Student: Which surface of the target, a BON domain-containing protein from Acidimicrobiales, does this nanobody cover?

Target sequence: MRYEIHVDERIGASSSEWFDGMHITSGSEGTTIAGDVADQSALHGLLDRVRDFGLTVVSVTRVDPDPKERS

Starting nanobody: QVQLVESGGGVVQAGGSLRLSCAASGSTSSIITMAWYRQAPGNVRRLVAAIRTGDGATNYEDSVRGRFTISRDNAENTVSLQMNSLKPEDTAIYYCNVAYWNPRRRYSDNSWGQGTQVTVSS

Predicted complex (target, then binder):
């Protein structure tokens, strides 16, 4: 499943390793952290890392129309 | 539950250096990450550097890598930012940020300093 997390702050693309190698796009309105998330445990882990940086979460969006996890 | 006091800002000529300091007090044993952000007028806050208390891992914005160094003093719960080779584009209000476990919210939360102005003149 593909997720996009938008935060208020700008962070550099080199921060990707701190967010499970997710793709980081920064702009004038903040930062989008995006990528495929294997399961709910991985999603919670990613959000934990976001909070551990002190980032302000604006939105969490699943953008993939694929079926939900089958396991 | 964590209070922050920033110091070290000021006016400096391009090519100069400044060292920012941020002292944390309160429930400091819960600190997960200490960081510096900066904000120029009309822009959102941007991460400059961060240091993780658990393993000491650091993260730098690309434009400051090699010029700025973040460091932490465990004994005093102080995070510092050594800023060398300063450029006019480094002009901003610099904010200390600390991420910590907040038992009232039952997840990580953060505290921000009041900000310290850094102005780099040409």
């Amino acid at each position: 499943m593909r997720y996009e997390i938008h935060v208020d702050e700008r962070i550099g693309a080199s921060s990707s390793e701190w967010f499970d190698g997710m793709h980081i796009t920064s702009g004038s309105e903040g930062t989008t952290i995006a990528g495929d998330v294997a399961d709910q445990s991985a999603l919670h882990g990613l959000l934990d890392r976001v909070r551990d940086f002190g980032l302000t979460v604006v939105s969490v969006t699943r953008v993939d129309p694929d079926p939900k996890e089958r396991s | 539950q964590v209070q922050l006091v920033e110091s070290g800002g000021g006016v400096v000529q391009a090519g100069g250096s400044l060292r920012l300091s941020c002292a944390a007090s309160g429930s400091t044993s819960s600190i997960i990450t200490m960081a510096w952000y900066r904000q120029a007028p009309g822009n959102v806050r941007r991460l400059v550097a961060a240091i993780r208390t658990g393993d000491g891992a650091t993260n730098y914005e690309d434009s400051v890598r090699g010029r700025f160094t973040i460091s932490r003093d465990n004994a005093e719960n102080t995070v510092s930012l050594q800023m060398n080779s300063l450029k006019p584009e480094d002009t901003a209000i610099y904010y200390c940020n600390v991420a910590y476990w907040n038992p009232r919210r039952r997840y990580s939360d953060n505290s921000w300093g009041q900000g310290t102005q850094v102005t780099v003149s040409s």

Tutor: It covers the target's loop around Glu9, Arg10 and Ile11, helical residues Ser14, Ser15 and Trp18, loop residues Ser28 and Glu29, and a stretch where helical Arg51, Asp52 and Phe53 lead into a loop at Gly54. The nanobody uses both its framework and its binding loops, the CDRs. Numbering runs sequentially along each chain, without an antibody scheme. All structures and binding effects here are computed predictions, not experimental measurements.

Student: The first trial is R52G/Y107H. Is a gain, a loss or no change predicted?

Tutor: A large loss. The binder's Arg52, in CDR2, grazes the target's Trp18, and its Tyr107, in CDR3, rests against the target's Arg51. The variant has no reliable modelled placement, so its contacts are unknown and neither mutation can be singled out. The starting design remains the current lead.

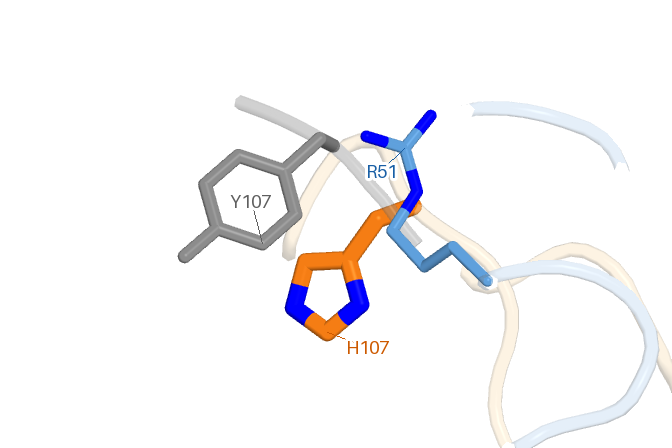
Y107H beside the target's Arg51, with the old side chain gray, the new one orange and target residues blue. These views use one predicted model apiece and draw its polar contacts as dashes; the text follows the consensus of the predictions, so the two can differ.

Student: Is T58S expected to improve on the current lead?

Tutor: No, it's on par, and is not kept. Serine retains threonine's hydroxyl and drops a methyl group, and either residue at this CDR2 position only brushes the target's Trp18. Elsewhere, the binder's Val44 leaves the target's Ser28, and its Asn110 loses a hydrogen bond to the backbone of the target's Gly54, at no evident cost.

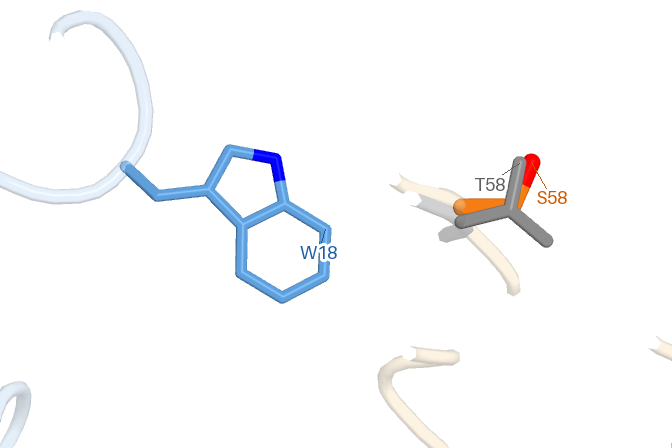
T58S near the target's Trp18.

Student: True or false: R52T would cost the binder some predicted binding.

Tutor: True, a great deal, and the complex becomes uncertain. This isolates the binder's Arg52, whose slight contact with the target's Trp18 hardly explains such a loss. Perhaps short, branched threonine cannot supply arginine's reach or charge.

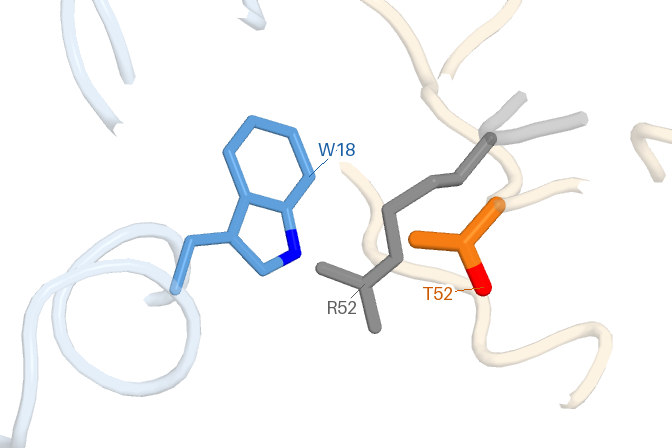
R52T with the target's Trp18.

Student: Does S108Y weaken or strengthen the modelled grip?

Tutor: It weakens it. Ser108, in CDR3, hydrogen-bonds to the target's Asp52, while the variant cannot be placed with confidence. Tyrosine also has a hydroxyl, but carries it beyond a bulky ring, probably too far out to make the same bond.

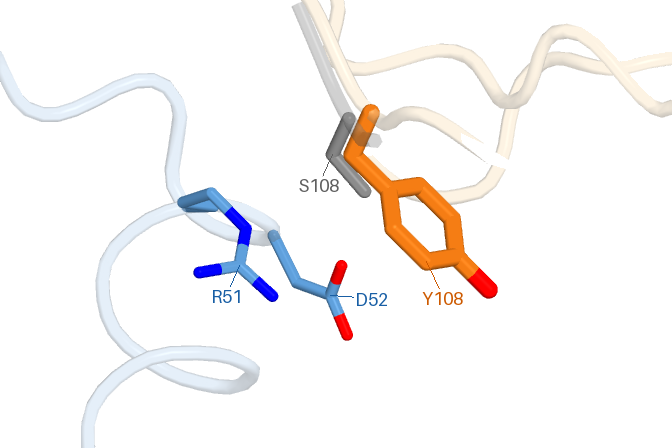
S108Y laid onto the earlier design's pose, beside the target's Arg51 and Asp52.

Student: Gain, loss or no change from N59S/A99Q?

Tutor: A large predicted loss, with no dependable bound structure. The binder's Asn59, in CDR2, hydrogen-bonds to the target's Ser15 and lies against both it and Trp18. Ala99, in CDR3, sits against the target's Asp52. Serine may fall short and glutamine may crowd its site, but their effects cannot be separated.

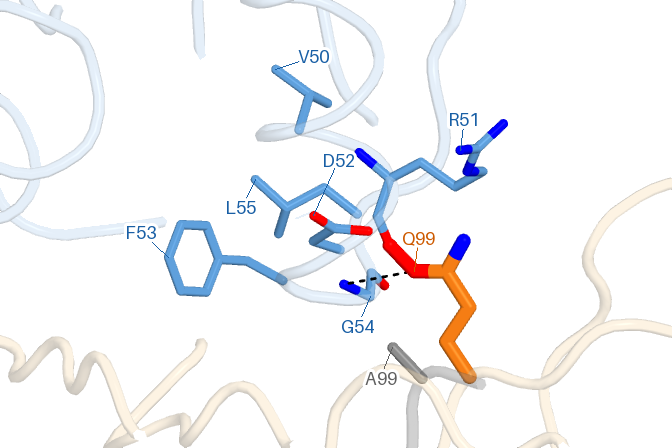
A99Q beside the target's stretch from Val50 to Leu55.

Student: Is N59W/N97V a better binder than the current lead?

Tutor: No, it's predicted to be a long step backward. Tryptophan replaces the amide that bonds to the target's Ser15, and valine puts a nonpolar branch at CDR3 position 97, which skims the target's Phe53 and Gly54. Either could be responsible, and no trustworthy arrangement emerges to show which.

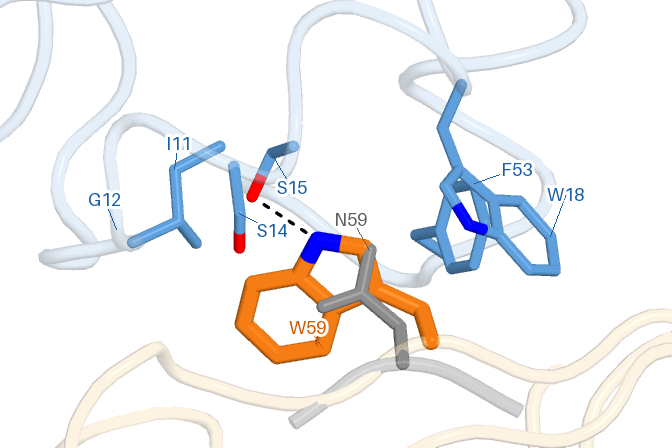
N59W among target residues including Ser15, Trp18 and Phe53.

Student: True or false: N110H is expected to lose binding.

Tutor: True, and heavily. Asn110, in CDR3, nestles against the target's Gly54 and hydrogen-bonds to its backbone. Glycine leaves that backbone accessible to a compact amide, and a histidine ring plausibly fits less well, although the variant's position is too uncertain to confirm this.

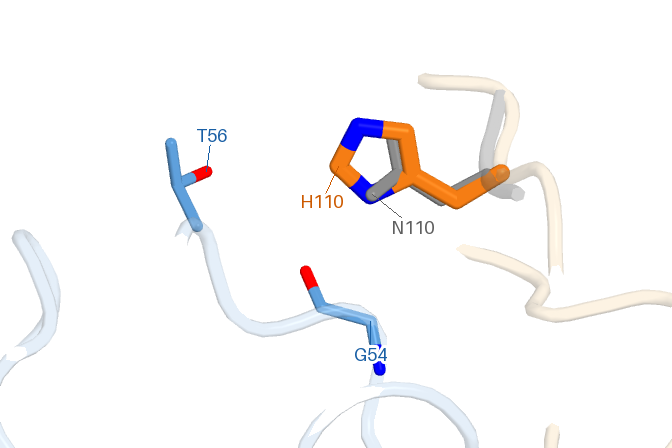
N110H laid onto the earlier design's pose, with the target's Gly54 and Thr56.

Student: Does W101Y/Y107R loosen or tighten the hold on the target?

Tutor: It tightens the predicted hold greatly, and both mutations enter the current lead. CDR3 position 101 makes no consistent target contact before or after. The new Arg107 lies against the target's Arg51, as tyrosine does, despite their like charges. The binder's Ser108 gains packing with the target's Asp52, and framework Trp112 with the target's Glu9. Framework Tyr37 loses its hydrogen bond to the backbone of the target's Phe53 and its contact with Leu55. Arginines can stack their flat ends, and the loop may settle differently, but neither mutation alone can take the credit.

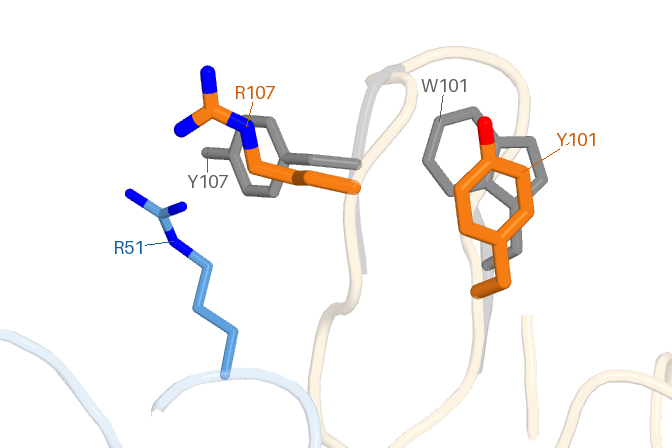
W101Y/Y107R with the target's Arg51.

Student: What is predicted for T58W/N97F: gain, loss or no change?

Tutor: A large loss. The binder's Thr58 only just reaches the target's Trp18, and its Asn97 the target's Phe53 and Gly54. With aromatic rings at both positions, no convincing complex forms. Light contact may not mean there is room to fill.

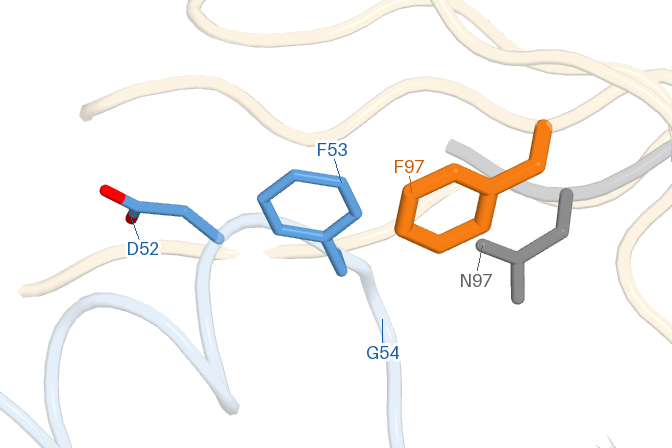
N97F beside the target's Asp52, Phe53 and Gly54.

Student: Does I51E/N97D improve on the current lead?

Tutor: No, predicted binding is far worse, and the placement is unresolved. The binder's Ile51, in CDR2, lightly touches the target's Trp18, while its Asn97 borders the target's Phe53 and Gly54. Both become acids, and burying a charge near aromatic rings or backbone oxygens could be costly at either site.

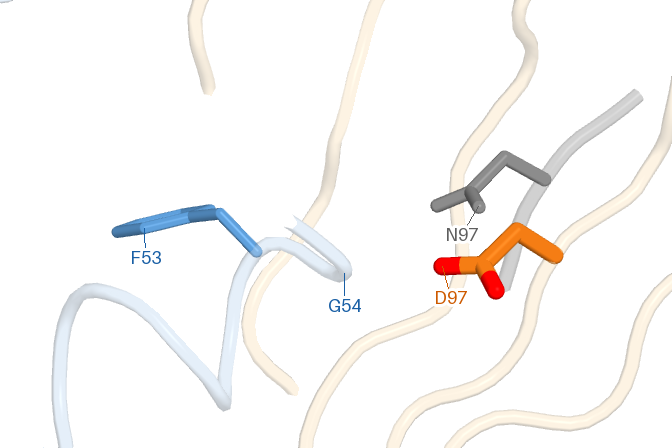
N97D beside the target's Phe53 and Gly54.

Student: True or false: I32N/R107Q would give up some binding.

Tutor: True, the predicted loss is large. Ile32, in CDR1, leans on the target's Asp52, and the binder's Arg107 on the target's Arg51. Neutral amides might not reproduce that packing, but the variant has no settled pose, and the blame cannot be divided.

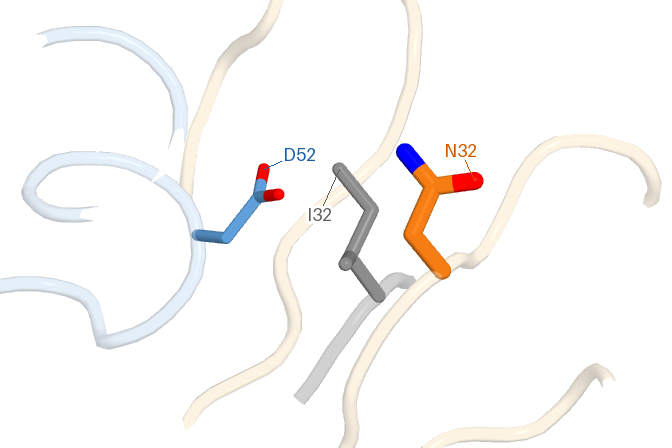
I32N next to the target's Asp52.

Student: Is the modelled grip weaker or stronger with A50W?

Tutor: Much weaker. Ala50, in CDR2, makes glancing contact with the target's Trp18 and Phe53 in the current lead. Tryptophan could in principle pack with those rings, yet the variant finds no reliable fit, suggesting that the space is too small.

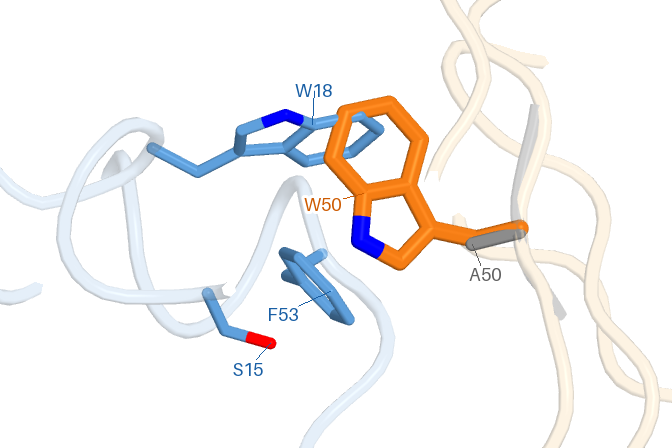
A50W laid onto the earlier design's pose, with the target's Ser15, Trp18 and Phe53.

Student: Does A50I/T58A bring a gain, a loss or no change?

Tutor: A predicted loss. The binder's Ile50 now presses against the target's Trp18 and Phe53, while its Ala58 has no lasting contact. Its Tyr37 regains the bond to the target's Phe53 backbone, but its Val44 loses packing with the target's Ser28, and its Ser108 with the target's Arg51 and Asp52. Added bulk may shift the binder, though T58A could also contribute.

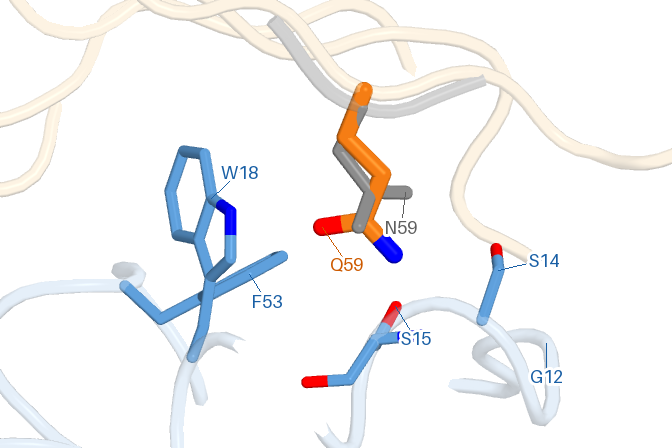
N59Q laid onto the earlier design's pose, with the target's Ser15, Trp18 and Phe53.

Student: That mutation, N59Q, belongs to a separate trial, N59Q/N110D, which comes just before A50I/T58A and starts from the same lead. Is that pair an improvement?

Tutor: No, it's a large predicted step backward, with no secure placement. The binder's Asn59 bonds to the target's Ser15, and its Asn110 to the target's Thr56 and Gly54 backbone. Glutamine may overreach, and aspartate lacks asparagine's hydrogen-bond donor. Neither this pair nor A50I/T58A is carried forward.

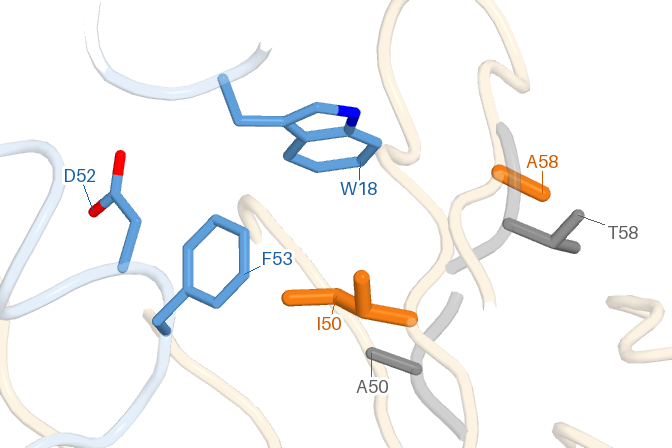
A50I/T58A with the target's Trp18, Asp52 and Phe53.

Student: True or false: I32K would reduce predicted binding.

Tutor: False; it gains binding, and Lys32 joins the current lead. Like isoleucine, it lies against the target's Asp52, so the contacts do not explain the gain. Lysine's slender, flexible chain may fit well while bringing a positive charge near that acid, but no salt bridge appears.

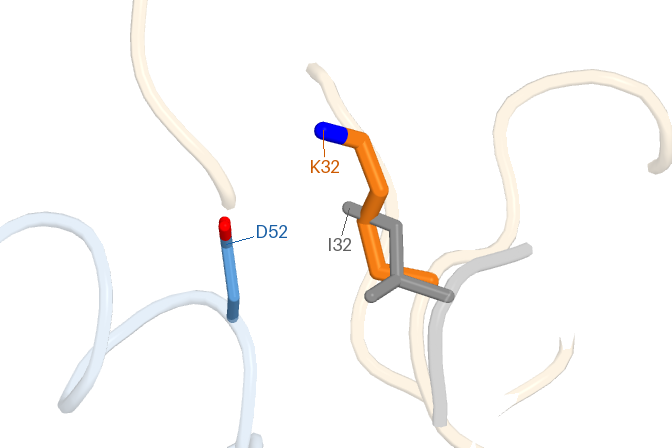
I32K next to the target's Asp52.

Student: Does R52N/N59A weaken or strengthen the grip?

Tutor: It sharply weakens the predicted grip and leaves the complex ill defined. In the current lead, the binder's Arg52 and Asn59 both rest on the target's Trp18, and Asn59 bonds to the target's Ser15. Alanine cannot make that side-chain bond, and shortening both residues probably leaves the ring less covered.

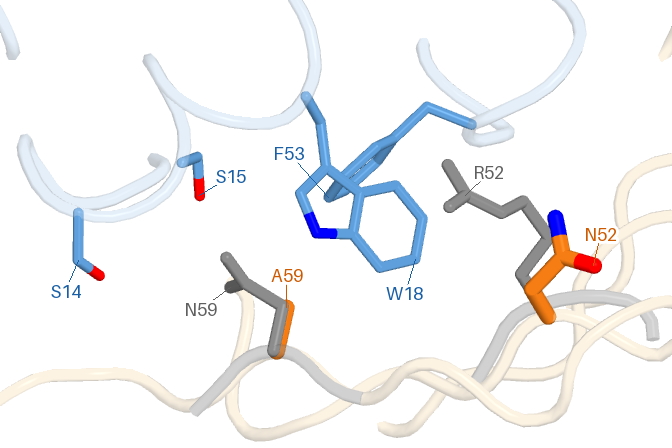
R52N/N59A laid onto the earlier design's pose, with the target's Ser14, Ser15, Trp18 and Phe53.

Student: Gain, loss or no change from T53V?

Tutor: A predicted loss, which the contacts leave unexplained: neither residue at this CDR2 position steadily touches the target. Valine has a similar shape with a methyl in place of threonine's hydroxyl, so that hydroxyl may help the loop itself.

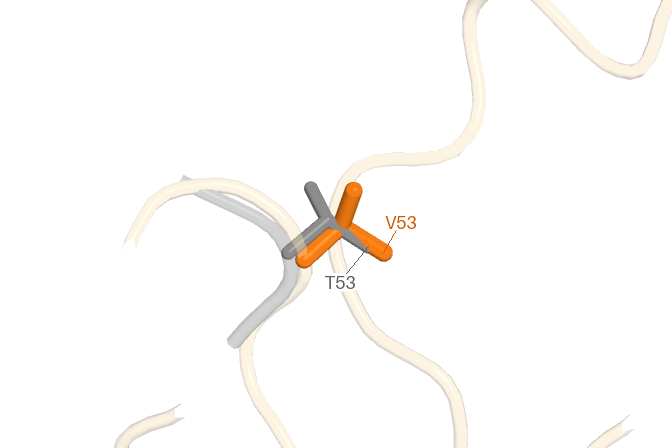
T53V, with no target residue close enough to be drawn.

Student: Is K32R an improvement over the current lead?

Tutor: No, it's predicted to be far worse. Arginine keeps the charge but scarcely meets the target's Asp52. The binder's Asn97 and Asn110 lose hydrogen bonds to the target's Gly54 backbone and Thr56, respectively, and its Val44 leaves the target's Glu29. New contacts from its Ala50 and Arg65 to the target's Trp18 and Ser14 do not compensate. Shape seems to matter here beyond charge.

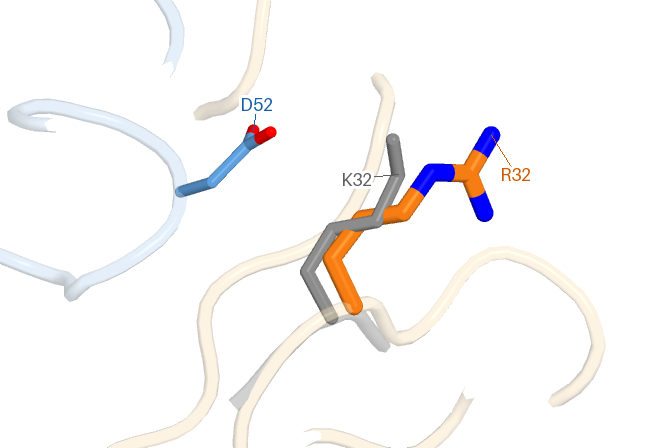
K32R next to the target's Asp52.

Student: True or false: N97S/N110R would cost binding.

Tutor: True, the computed loss is large. The binder's Asn97 and Asn110 both hydrogen-bond to the target's Gly54 backbone, and Asn110 also to the target's Thr56. Serine may be too short and arginine too long for those bonds, but no credible bound structure is available to check.

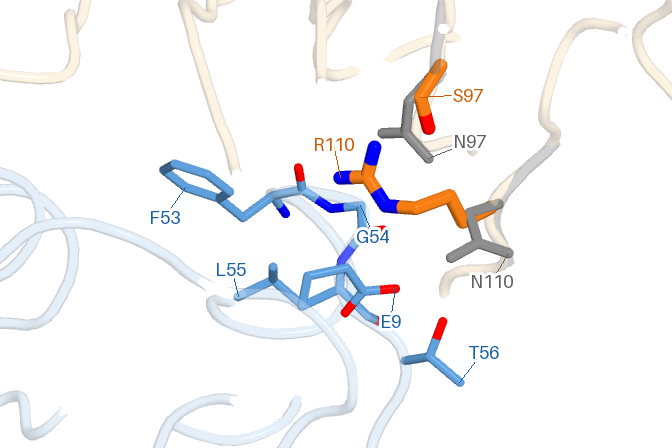
N97S/N110R laid onto the earlier design's pose, with the target's Glu9 and Phe53 through Thr56.

Student: Which design is best overall?

Tutor: The one carrying I32K/W101Y/Y107R, which has a confidently modelled interface and is predicted to bind far better than the start.

Its sequence: QVQLVESGGGVVQAGGSLRLSCAASGSTSSIKTMAWYRQAPGNVRRLVAAIRTGDGATNYEDSVRGRFTISRDNAENTVSLQMNSLKPEDTAIYYCNVAYYNPRRRRSDNSWGQGTQVTVSS

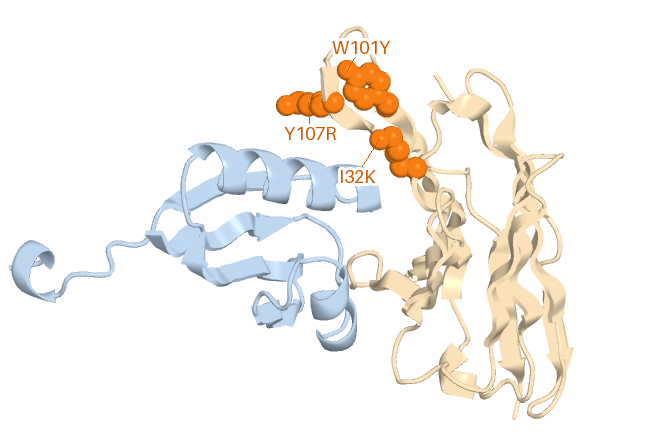
The whole final complex, with the target pale blue, the binder pale orange and side chains that differ from the start as orange spheres.

Student: What does this target want from a binder?

Tutor: The predictions favor a close fit around the target's Arg51 to Thr56. On the binder, that means lysine at 32, small residues such as Thr33, Ala99 and Ser108 beside the target's Asp52, and compact amides at 97 and 110 to bond with the target's Gly54 backbone. Arg107 is favored together with Tyr101, though their separate roles are unknown.

At the target's Ser15 and Trp18, the predictions favor keeping the binder's long Arg52 and hydrogen-bonding Asn59, with small Ala50 and either threonine or serine at 58. Framework residues 44 to 47 hold the target's Arg10 through packing and backbone hydrogen bonds, and framework Tyr37 and Trp112 meet the target's Glu9, although no trial varies them.

The predictions disfavor large rings at binder positions 50, 108 and 110, arginine at 32, threonine at 52 and valine at 53. Every replacement of the binder's Asn59 or Asn97 also fares badly, though always alongside another mutation.